# Designing a minibinder against general stress protein 26

The target is general stress protein 26 from Nitrosospira.

Target sequence: MQIEEQHDAALKKVAEMVGDTKFAMLTIMERDGTLRSRPMSTMQLDADGNLWFFTSQSSLKFVEGQRQWQVNLCYVRTDKQDCLSISGSAQFVHDNEKMKDLWTPEIKSWFPNGLDDPDLTLLKVSIVEAEYWDGPR

Starting binder sequence: SRYLDEDDPQFRAVAADGGLSMFRILDEAMREVAEGVDLAALSQAEQSRLLKRVHREFAERYMAENMGGADASYILPIRS

The two are predicted to dock like this:
């Protein structure tokens, strides 16, 4: 996981939560008019406030006729007793050079055909807003 | 589950890492927020607000059940 430096205090908190959490829960509106949630492995938080994920493009059934979609990501730290909700705009980005840069051996367990898989792509989530819940102290 | 993508390979990894209560509570939050709502009729702004409500409802329930009661602390929204 690659966490680039953040200067915004809110994005510094996002960087902490994301860097400390193995999985996020992504919730989307699907084309059949229902909600769907699935776990996602965060690959990068970049300097521009975008989260990057490997995904199977065919498995994310976003509403058709659009290139960007409203999504939510949830991060939970049970040991720290806190929770982060991220509202963002998602888009697919097929960029072979970035996929090579983000690739790790762990990802092969989820995508066994690797970088040669034509269904493998990147999901970029541009962070719009985040909410943070801190447990009792 | 209608709302969880249980066929996703990462789902089993999260379940094995103690994520079952998280999945149940998130499923409950989605059911409650979606009840009586025509999801296909929502504007993008309404979709964004609905998705925020799902995760707000999830966070409140999860923290109440797992982290010390009904009055779990809440930090102000973080903006990018």
């Amino acid at each position: 996981m690659q966490i680039e430096e953040q200067h915004d205090a809110a994005l510094k908190k996002v960087a902490e939560m994301v860097g400390d959490t193995k999985f996020a829960m992504l919730t989307i509106m699907e084309r059949d008019g229902t909600l769907r949630s699935r776990p996602m492995s965060t690959m990068q938080l970049d300097a521009d406030g975008n989260l990057w994920f490997f995904t199977s493009q065919s498995s994310l059934k976003f509403v058709e006729g659009q290139r960007q979609w409203q999504v939510n990501l949830c991060y939970v730290r049970t040991d720290k007793q806190d929770c982060l909700s991220i509202s963002g705009s998602a888009q697919f980005v097929h960029d072979n050079e970035k996929m090579k840069d983000l690739w790790t051996p762990e990802i092969k367990s989820w995508f066994p055909n690797g970088l040669d898989d034509p269904d493998l792509t990147l999901l970029k989530v541009s962070i719009v807003e985040a909410e943070y819940w801190d447990g009792p102290r | 589950s209608r709302y969880l993508d249980e066929d996703d390979p990462q789902f089993r990894a999260v379940a094995a890492d103690g994520g079952l209560s998280m999945f149940r509570i998130l499923d409950e939050a989605m059911r409650e927020v979606a009840e009586g709502v025509d999801l296909a009729a929502l504007s993008q702004a309404e979709q964004s607000r609905l998705l925020k409500r799902v995760h707000r409802e999830f966070a409140e329930r999860y923290m109440a059940e797992n982290m010390g009661g009904a009055d779990a602390s809440y930090i102000l929204p973080i903006r990018s």

All structures and changes in binding described here are computed predictions, not measurements.

## The terminal loops and helix 3

The first design makes two changes, Y3W and V54Y, and its predicted interface is likely worse than the starting one. In the binder's N-terminal loop, Trp3 does what tyrosine did, resting on target Leu35 and pairing its backbone with target Ser37. In helix 3, Val54 only grazes target Leu35, whereas Tyr54 reaches target Thr27 and hydrogen-bonds to Ser37. Meanwhile binder Gln10, Met30 and His55 each lose a contact. The larger ring may crowd its neighbors, but the two changes cannot be separated. The starting binder remains the incumbent, the best design so far and the base for the next change.

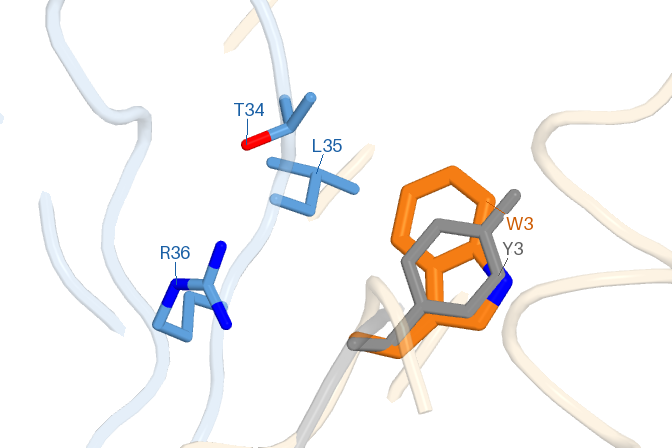
Y3W beside target Thr34, Leu35 and Arg36, with the old side chain gray, the new one orange and target residues blue. The close-ups each come from a single predicted structure, whose polar contacts are dashed; only those that persist from model to model count as bonds in the text.

Next come R2E and K52R, and modeling suggests that the binder retains about the same affinity. Binder position 2 only brushes the target with either charge. In helix 3, Arg52 keeps the salt bridge that lysine made with target Glu129, so either positive side chain appears to serve. A tie does not replace the incumbent, and both changes are dropped.

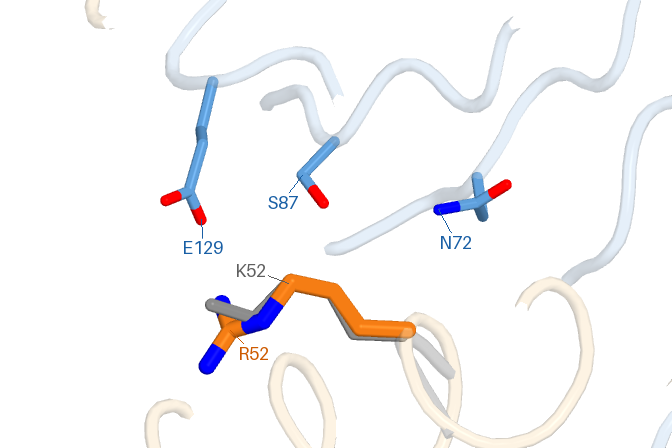
K52R with target Asn72, Ser87 and Glu129.

The model suggests that R79K, in the binder's C-terminal tail, leaves affinity about where it was. Arginine makes glancing contact with target Asp8, and lysine with target Ile127. Neither forms a salt bridge, so there is probably little to gain or lose. Arg79 stays.

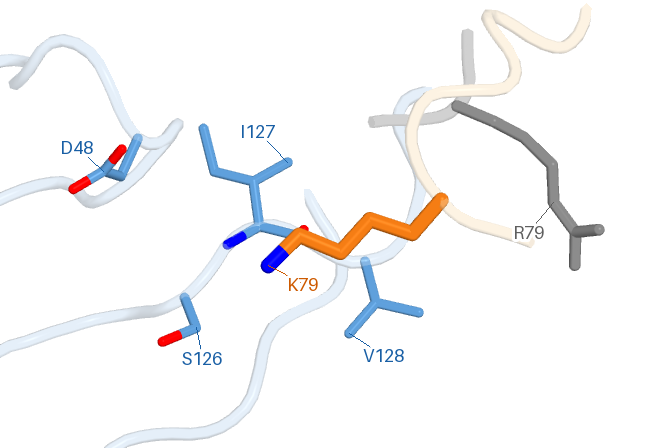
R79K near target Asp48, Ser126, Ile127 and Val128, with the old binder overlaid on the new pose.

With Y62F, the predicted interface is likely equal to the incumbent's. This helix 3 ring still lies against target Val76, but without its hydroxyl it cannot hydrogen-bond to target Thr78. That bond seems dispensable, perhaps because water can satisfy the same groups. The change is not kept.

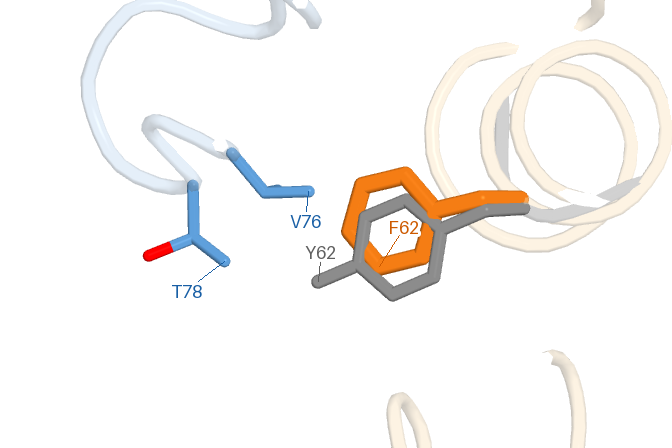
Y62F next to target Val76 and Thr78.

## The strand, the tail and helices 1 and 3

Modeling suggests that, with Y74F, the binder holds roughly its previous affinity. Tyr74, in the binder's strand, skims target Glu131, Tyr132 and Asp134. Phe74 settles against target Tyr132 and forms a backbone hydrogen bond with it. Such a bond uses main-chain atoms and is not specific to phenylalanine. The incumbent keeps Tyr74.

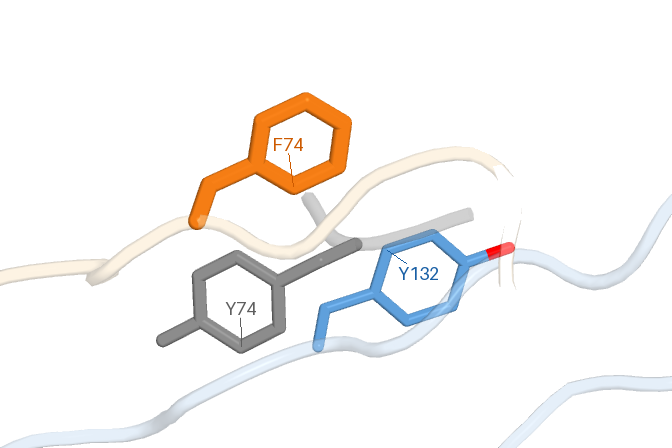
Y74F beside target Tyr132, with the old binder overlaid on the new pose.

According to the model, Q10E in helix 1 leaves affinity essentially unchanged. Binder Gln10 lies against target Phe23, Pro39 and Trp110, and glutamate keeps the latter two contacts. One polar side chain replaces another of similar size on a largely nonpolar patch, which plausibly suits neither especially well. The change is set aside.

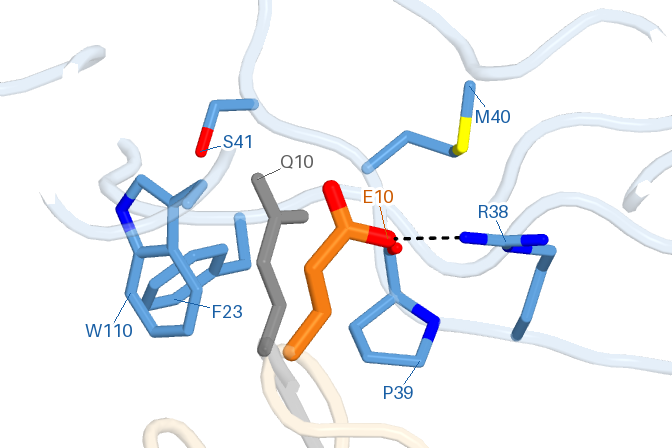
Q10E among target Phe23, Arg38, Pro39, Met40, Ser41 and Trp110.

Pairing A59R with Y74F gives a predicted interface likely worse than the incumbent's. Phe74 behaves as it did alone, when it made no clear difference, so suspicion falls on A59R. Binder Ala59, in helix 3, sits against target Cys83 and Trp133, and arginine keeps only the tryptophan. Binder His55 also loses its hold on target Thr27, and binder Arg56 comes off target Trp133. A long, charged side chain probably fits poorly at this nonpolar spot. Neither change is kept.

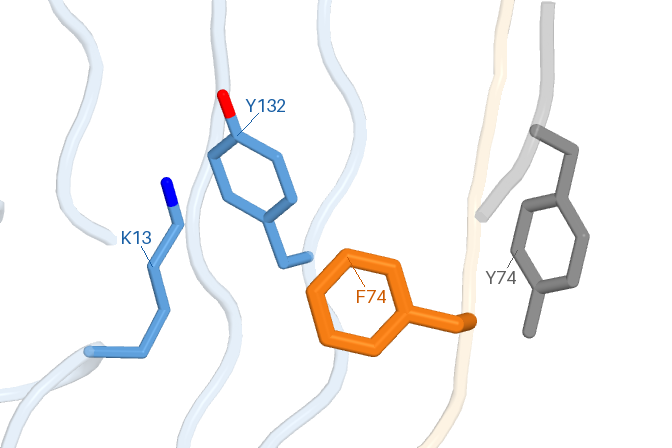
Y74F near target Lys13 and Tyr132, with the old binder overlaid on the new pose.

With I78R, modeling suggests that the binder neither gains nor loses appreciable affinity. In the tail, Ile78 lightly touches target Ala10, Leu11, Glu129 and Ala130. Arg78 instead leans on target Asp8 and hydrogen-bonds to it through the backbone. The opposite charges form no salt bridge, which may be why the swap brings no benefit. Ile78 stays.

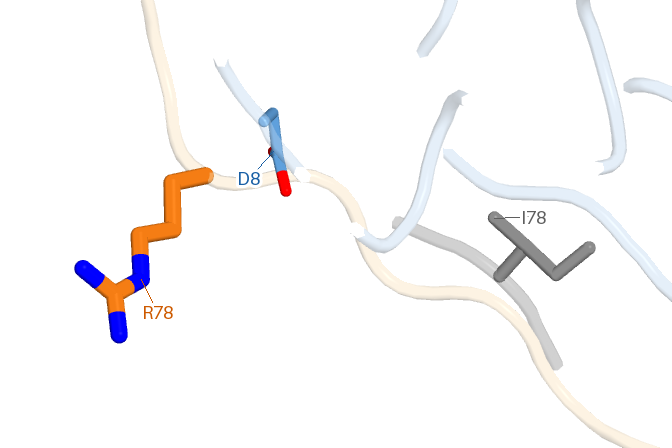
I78R beside target Asp8, with the old binder overlaid on the new pose.

The model suggests that Q10L leaves affinity higher than before. Binder Leu10 keeps glutamine's contacts with target Phe23, Pro39 and Trp110, and adds target Met40. Burying a polar amide costs it hydrogen bonds to water, whereas leucine can cover these nonpolar groups without that penalty. This reading also fits the lack of gain with glutamate. The Q10L design becomes the incumbent.

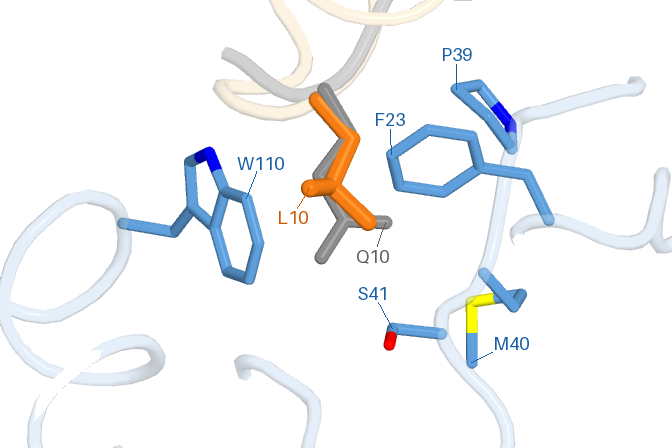
Q10L among target Phe23, Pro39, Met40, Ser41 and Trp110.

R79K is tried again on this new background, and the predicted interface is likely on a par with the incumbent's. Both side chains only graze target Asp8. Binder Leu51 picks up contacts with target Ile28 and Asn72, showing that contacts can appear without a predicted benefit. The change is again dropped.

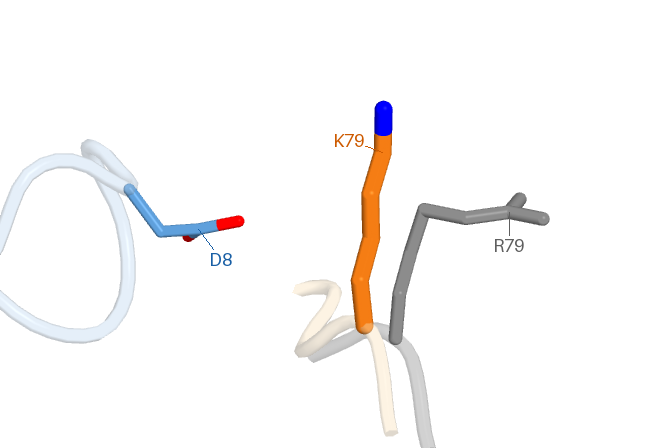
R79K beside target Asp8.

## Helices 2 and 3

Modeling suggests that M22L lets the binder retain its affinity. In helix 2, methionine and leucine both rest on target Met25. They are nonpolar and similar in volume, and this contact apparently does not distinguish a flexible chain from a branched one. Binder Met22 stays.

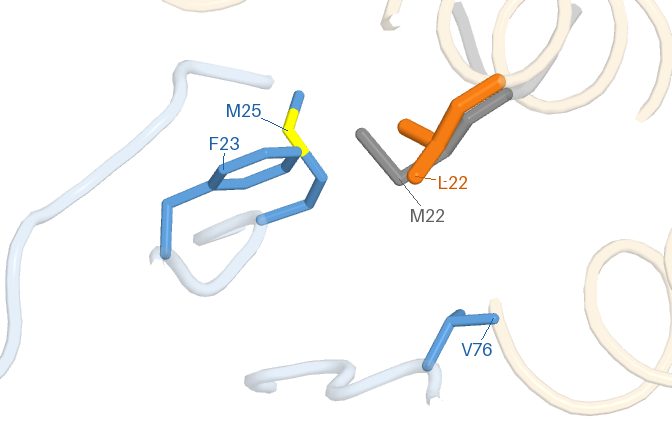
M22L with target Phe23, Met25 and Val76.

The model suggests that H55F and Y74L together leave affinity about where it was. Binder His55 hydrogen-bonds to target Thr27 and Asn72 and also touches Cys74. Phe55 gives up those bonds and lies against target Cys74 and Ser85. In the strand, Leu74 keeps the backbone bond to target Tyr132 but loses the packing. New hydrogen bonds from the binder's tail to target Val128 and Asp48 may offset the losses, though neither change is tested alone. Both are discarded.

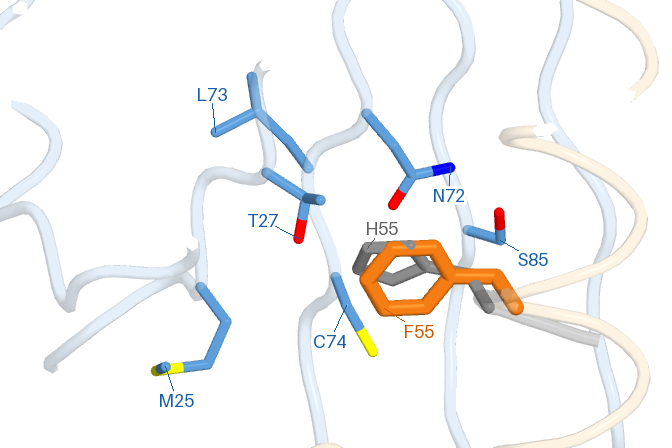
H55F among target Met25, Thr27, Asn72, Leu73, Cys74 and Ser85.

For M67F, the predicted interface is likely better than the incumbent's. At the end of helix 3, binder Met67 touches target Thr78 and Gln81, with a backbone hydrogen bond to the latter. Phe67 loses that bond but keeps both contacts and reaches target Pro136, while binder Phe58 gains target Cys83. A broad, rigid ring may cover this surface better than a flexible chain does. M67F joins Q10L in the incumbent.

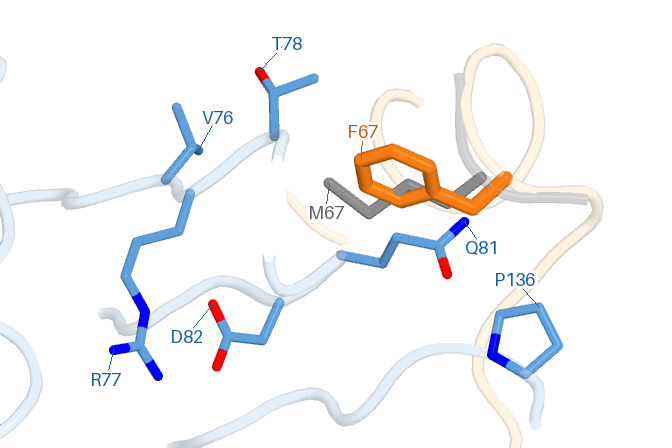
M67F with target Val76, Arg77, Thr78, Gln81, Asp82 and Pro136.

The next design combines L26M and A59V, and modeling suggests that the binder gains affinity. Each position keeps its partners: target Met25 for Met26 in helix 2, and target Cys83 and Trp133 for Val59 in helix 3. Contacts elsewhere are both gained and lost, offering no clear explanation. Valine may fill space that alanine leaves, without arginine's length and charge, but the credit belongs to the pair. Both are carried forward.

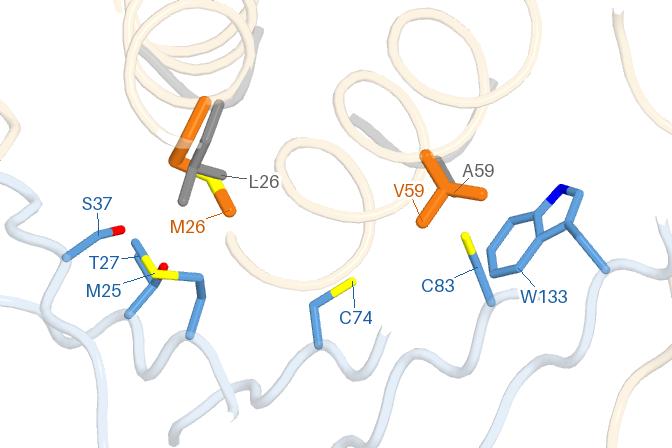
A59V and L26M with target Met25, Thr27, Ser37, Cys74, Cys83 and Trp133.

The model suggests that H55R leaves affinity lower than before. Arginine abandons histidine's contacts with target Thr27, Leu73 and Cys74, and instead hydrogen-bonds to target Ser87 and forms salt bridges with Glu129 and Glu131. In the incumbent, however, those target glutamates already pair with binder Lys52 and Arg56. Phenylalanine, tolerated alongside Y74L, also lost target Thr27 but still covered Cys74. The likelier costs are therefore leaving that surface and crowding positive charges together. His55 stays.

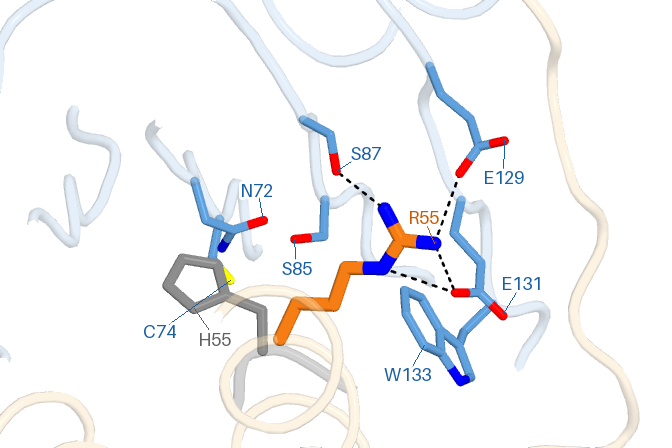
H55R among target Asn72, Cys74, Ser85, Ser87, Glu129, Glu131 and Trp133.

## The strand, the start of helix 3 and helix 1

With Y74R, the predicted interface is likely equal to the incumbent's. Like tyrosine, binder Arg74 lies against target Tyr132 and pairs with its backbone. That such different side chains behave alike suggests that the main chain does most of the work here. The change is not adopted.

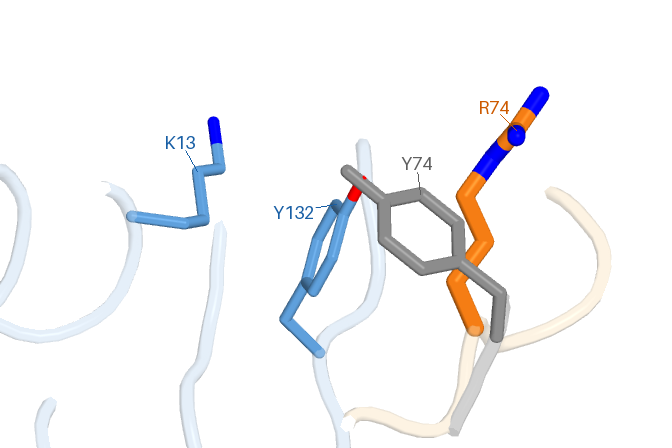
Y74R near target Lys13 and Tyr132.

Modeling suggests that after Q44N the binder keeps about the same affinity. Gln44, early in helix 3, hydrogen-bonds to target Gln66. Asparagine is one carbon shorter and only brushes target Gln66 and Gln70, so the lost bond appears to contribute little. The incumbent keeps Gln44.

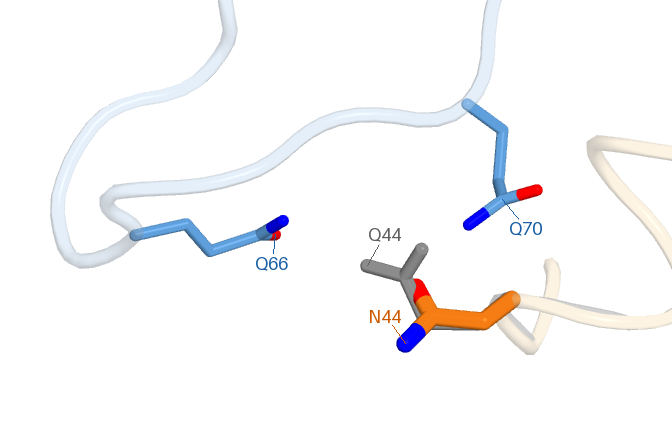
Q44N beside target Gln66 and Gln70.

According to the model, L10I leaves affinity much as it was. Binder Ile10 loses target Ser41 but still meets target Phe23, Pro39, Met40 and Trp110. Nonpolar bulk seems to matter more on this patch than where the side chain branches. Leu10 stays.

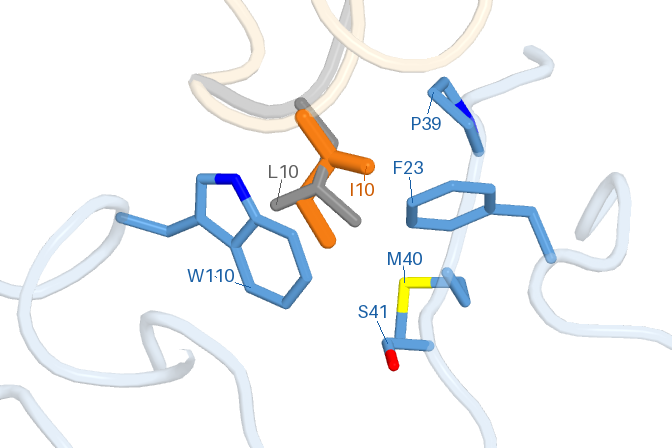
L10I among target Phe23, Pro39, Met40, Ser41 and Trp110.

For F11V with Y74F, the predicted interface is likely worse than the incumbent's. Phe74 preserves the contacts with target Tyr132 and was neutral on an earlier background, which points to F11V. In helix 1, Val11 actually sits against target Pro39, which Phe11 only grazes. Yet binder Asp5 loses its backbone bond to target Ser37 and its packing and salt bridge with target Arg38. New salt bridges, from binder Asp8 to target Arg38 and binder Asp17 to target Lys22, apparently do not compensate. The Phe11 ring may help position the binder's N-terminal loop. Neither change is kept.

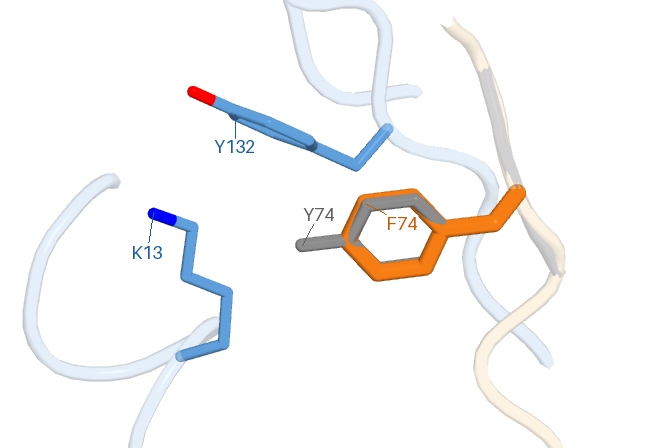
Y74F beside target Lys13 and Tyr132.

## The whole interface

The best design overall carries Q10L, L26M, A59V and M67F. It is predicted to be a far better binder than the starting design, and its interface is modeled with confidence.

Final binder sequence: SRYLDEDDPLFRAVAADGGLSMFRIMDEAMREVAEGVDLAALSQAEQSRLLKRVHREFVERYMAENFGGADASYILPIRS

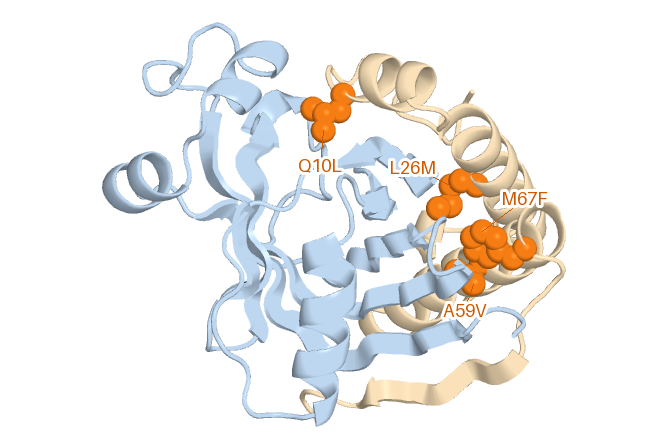
The final complex, with the target pale blue, the binder pale orange and side chains that differ from the start as orange spheres.

The predictions favor nonpolar side chains fitted to surfaces the binder already touches. Binder position 10 does best with leucine or isoleucine against target Phe23, Pro39, Met40 and Trp110. Position 67 favors phenylalanine beside target Thr78 and Gln81, although its contact with target Pro136 does not persist in the final model. Binder Met26 and Val59 are favored as a pair, the first joining binder Met22 and Phe23 around target Met25, the second covering target Cys83 and Trp133.

Around this packing, the favored design keeps a ring at binder position 55 over target Cys74, and positive side chains at 52 and 56 opposite target Glu129 and Glu131. At one end, binder Asp5 holds target Ser37 and Arg38, possibly with support from binder Phe11. At the other, the strand and tail pair their backbone with target Val128, Ala130, Tyr132 and Asp134.

The predictions argue against arginine at binder position 55 and probably at 59, against the Y3W and V54Y combination, and probably against shrinking Phe11 to valine. They are largely indifferent to the swaps tried at binder positions 2, 22, 44, 52, 62, 74, 78 and 79. Above all, they give little reason to add a salt bridge or hydrogen bond at the expense of existing packing.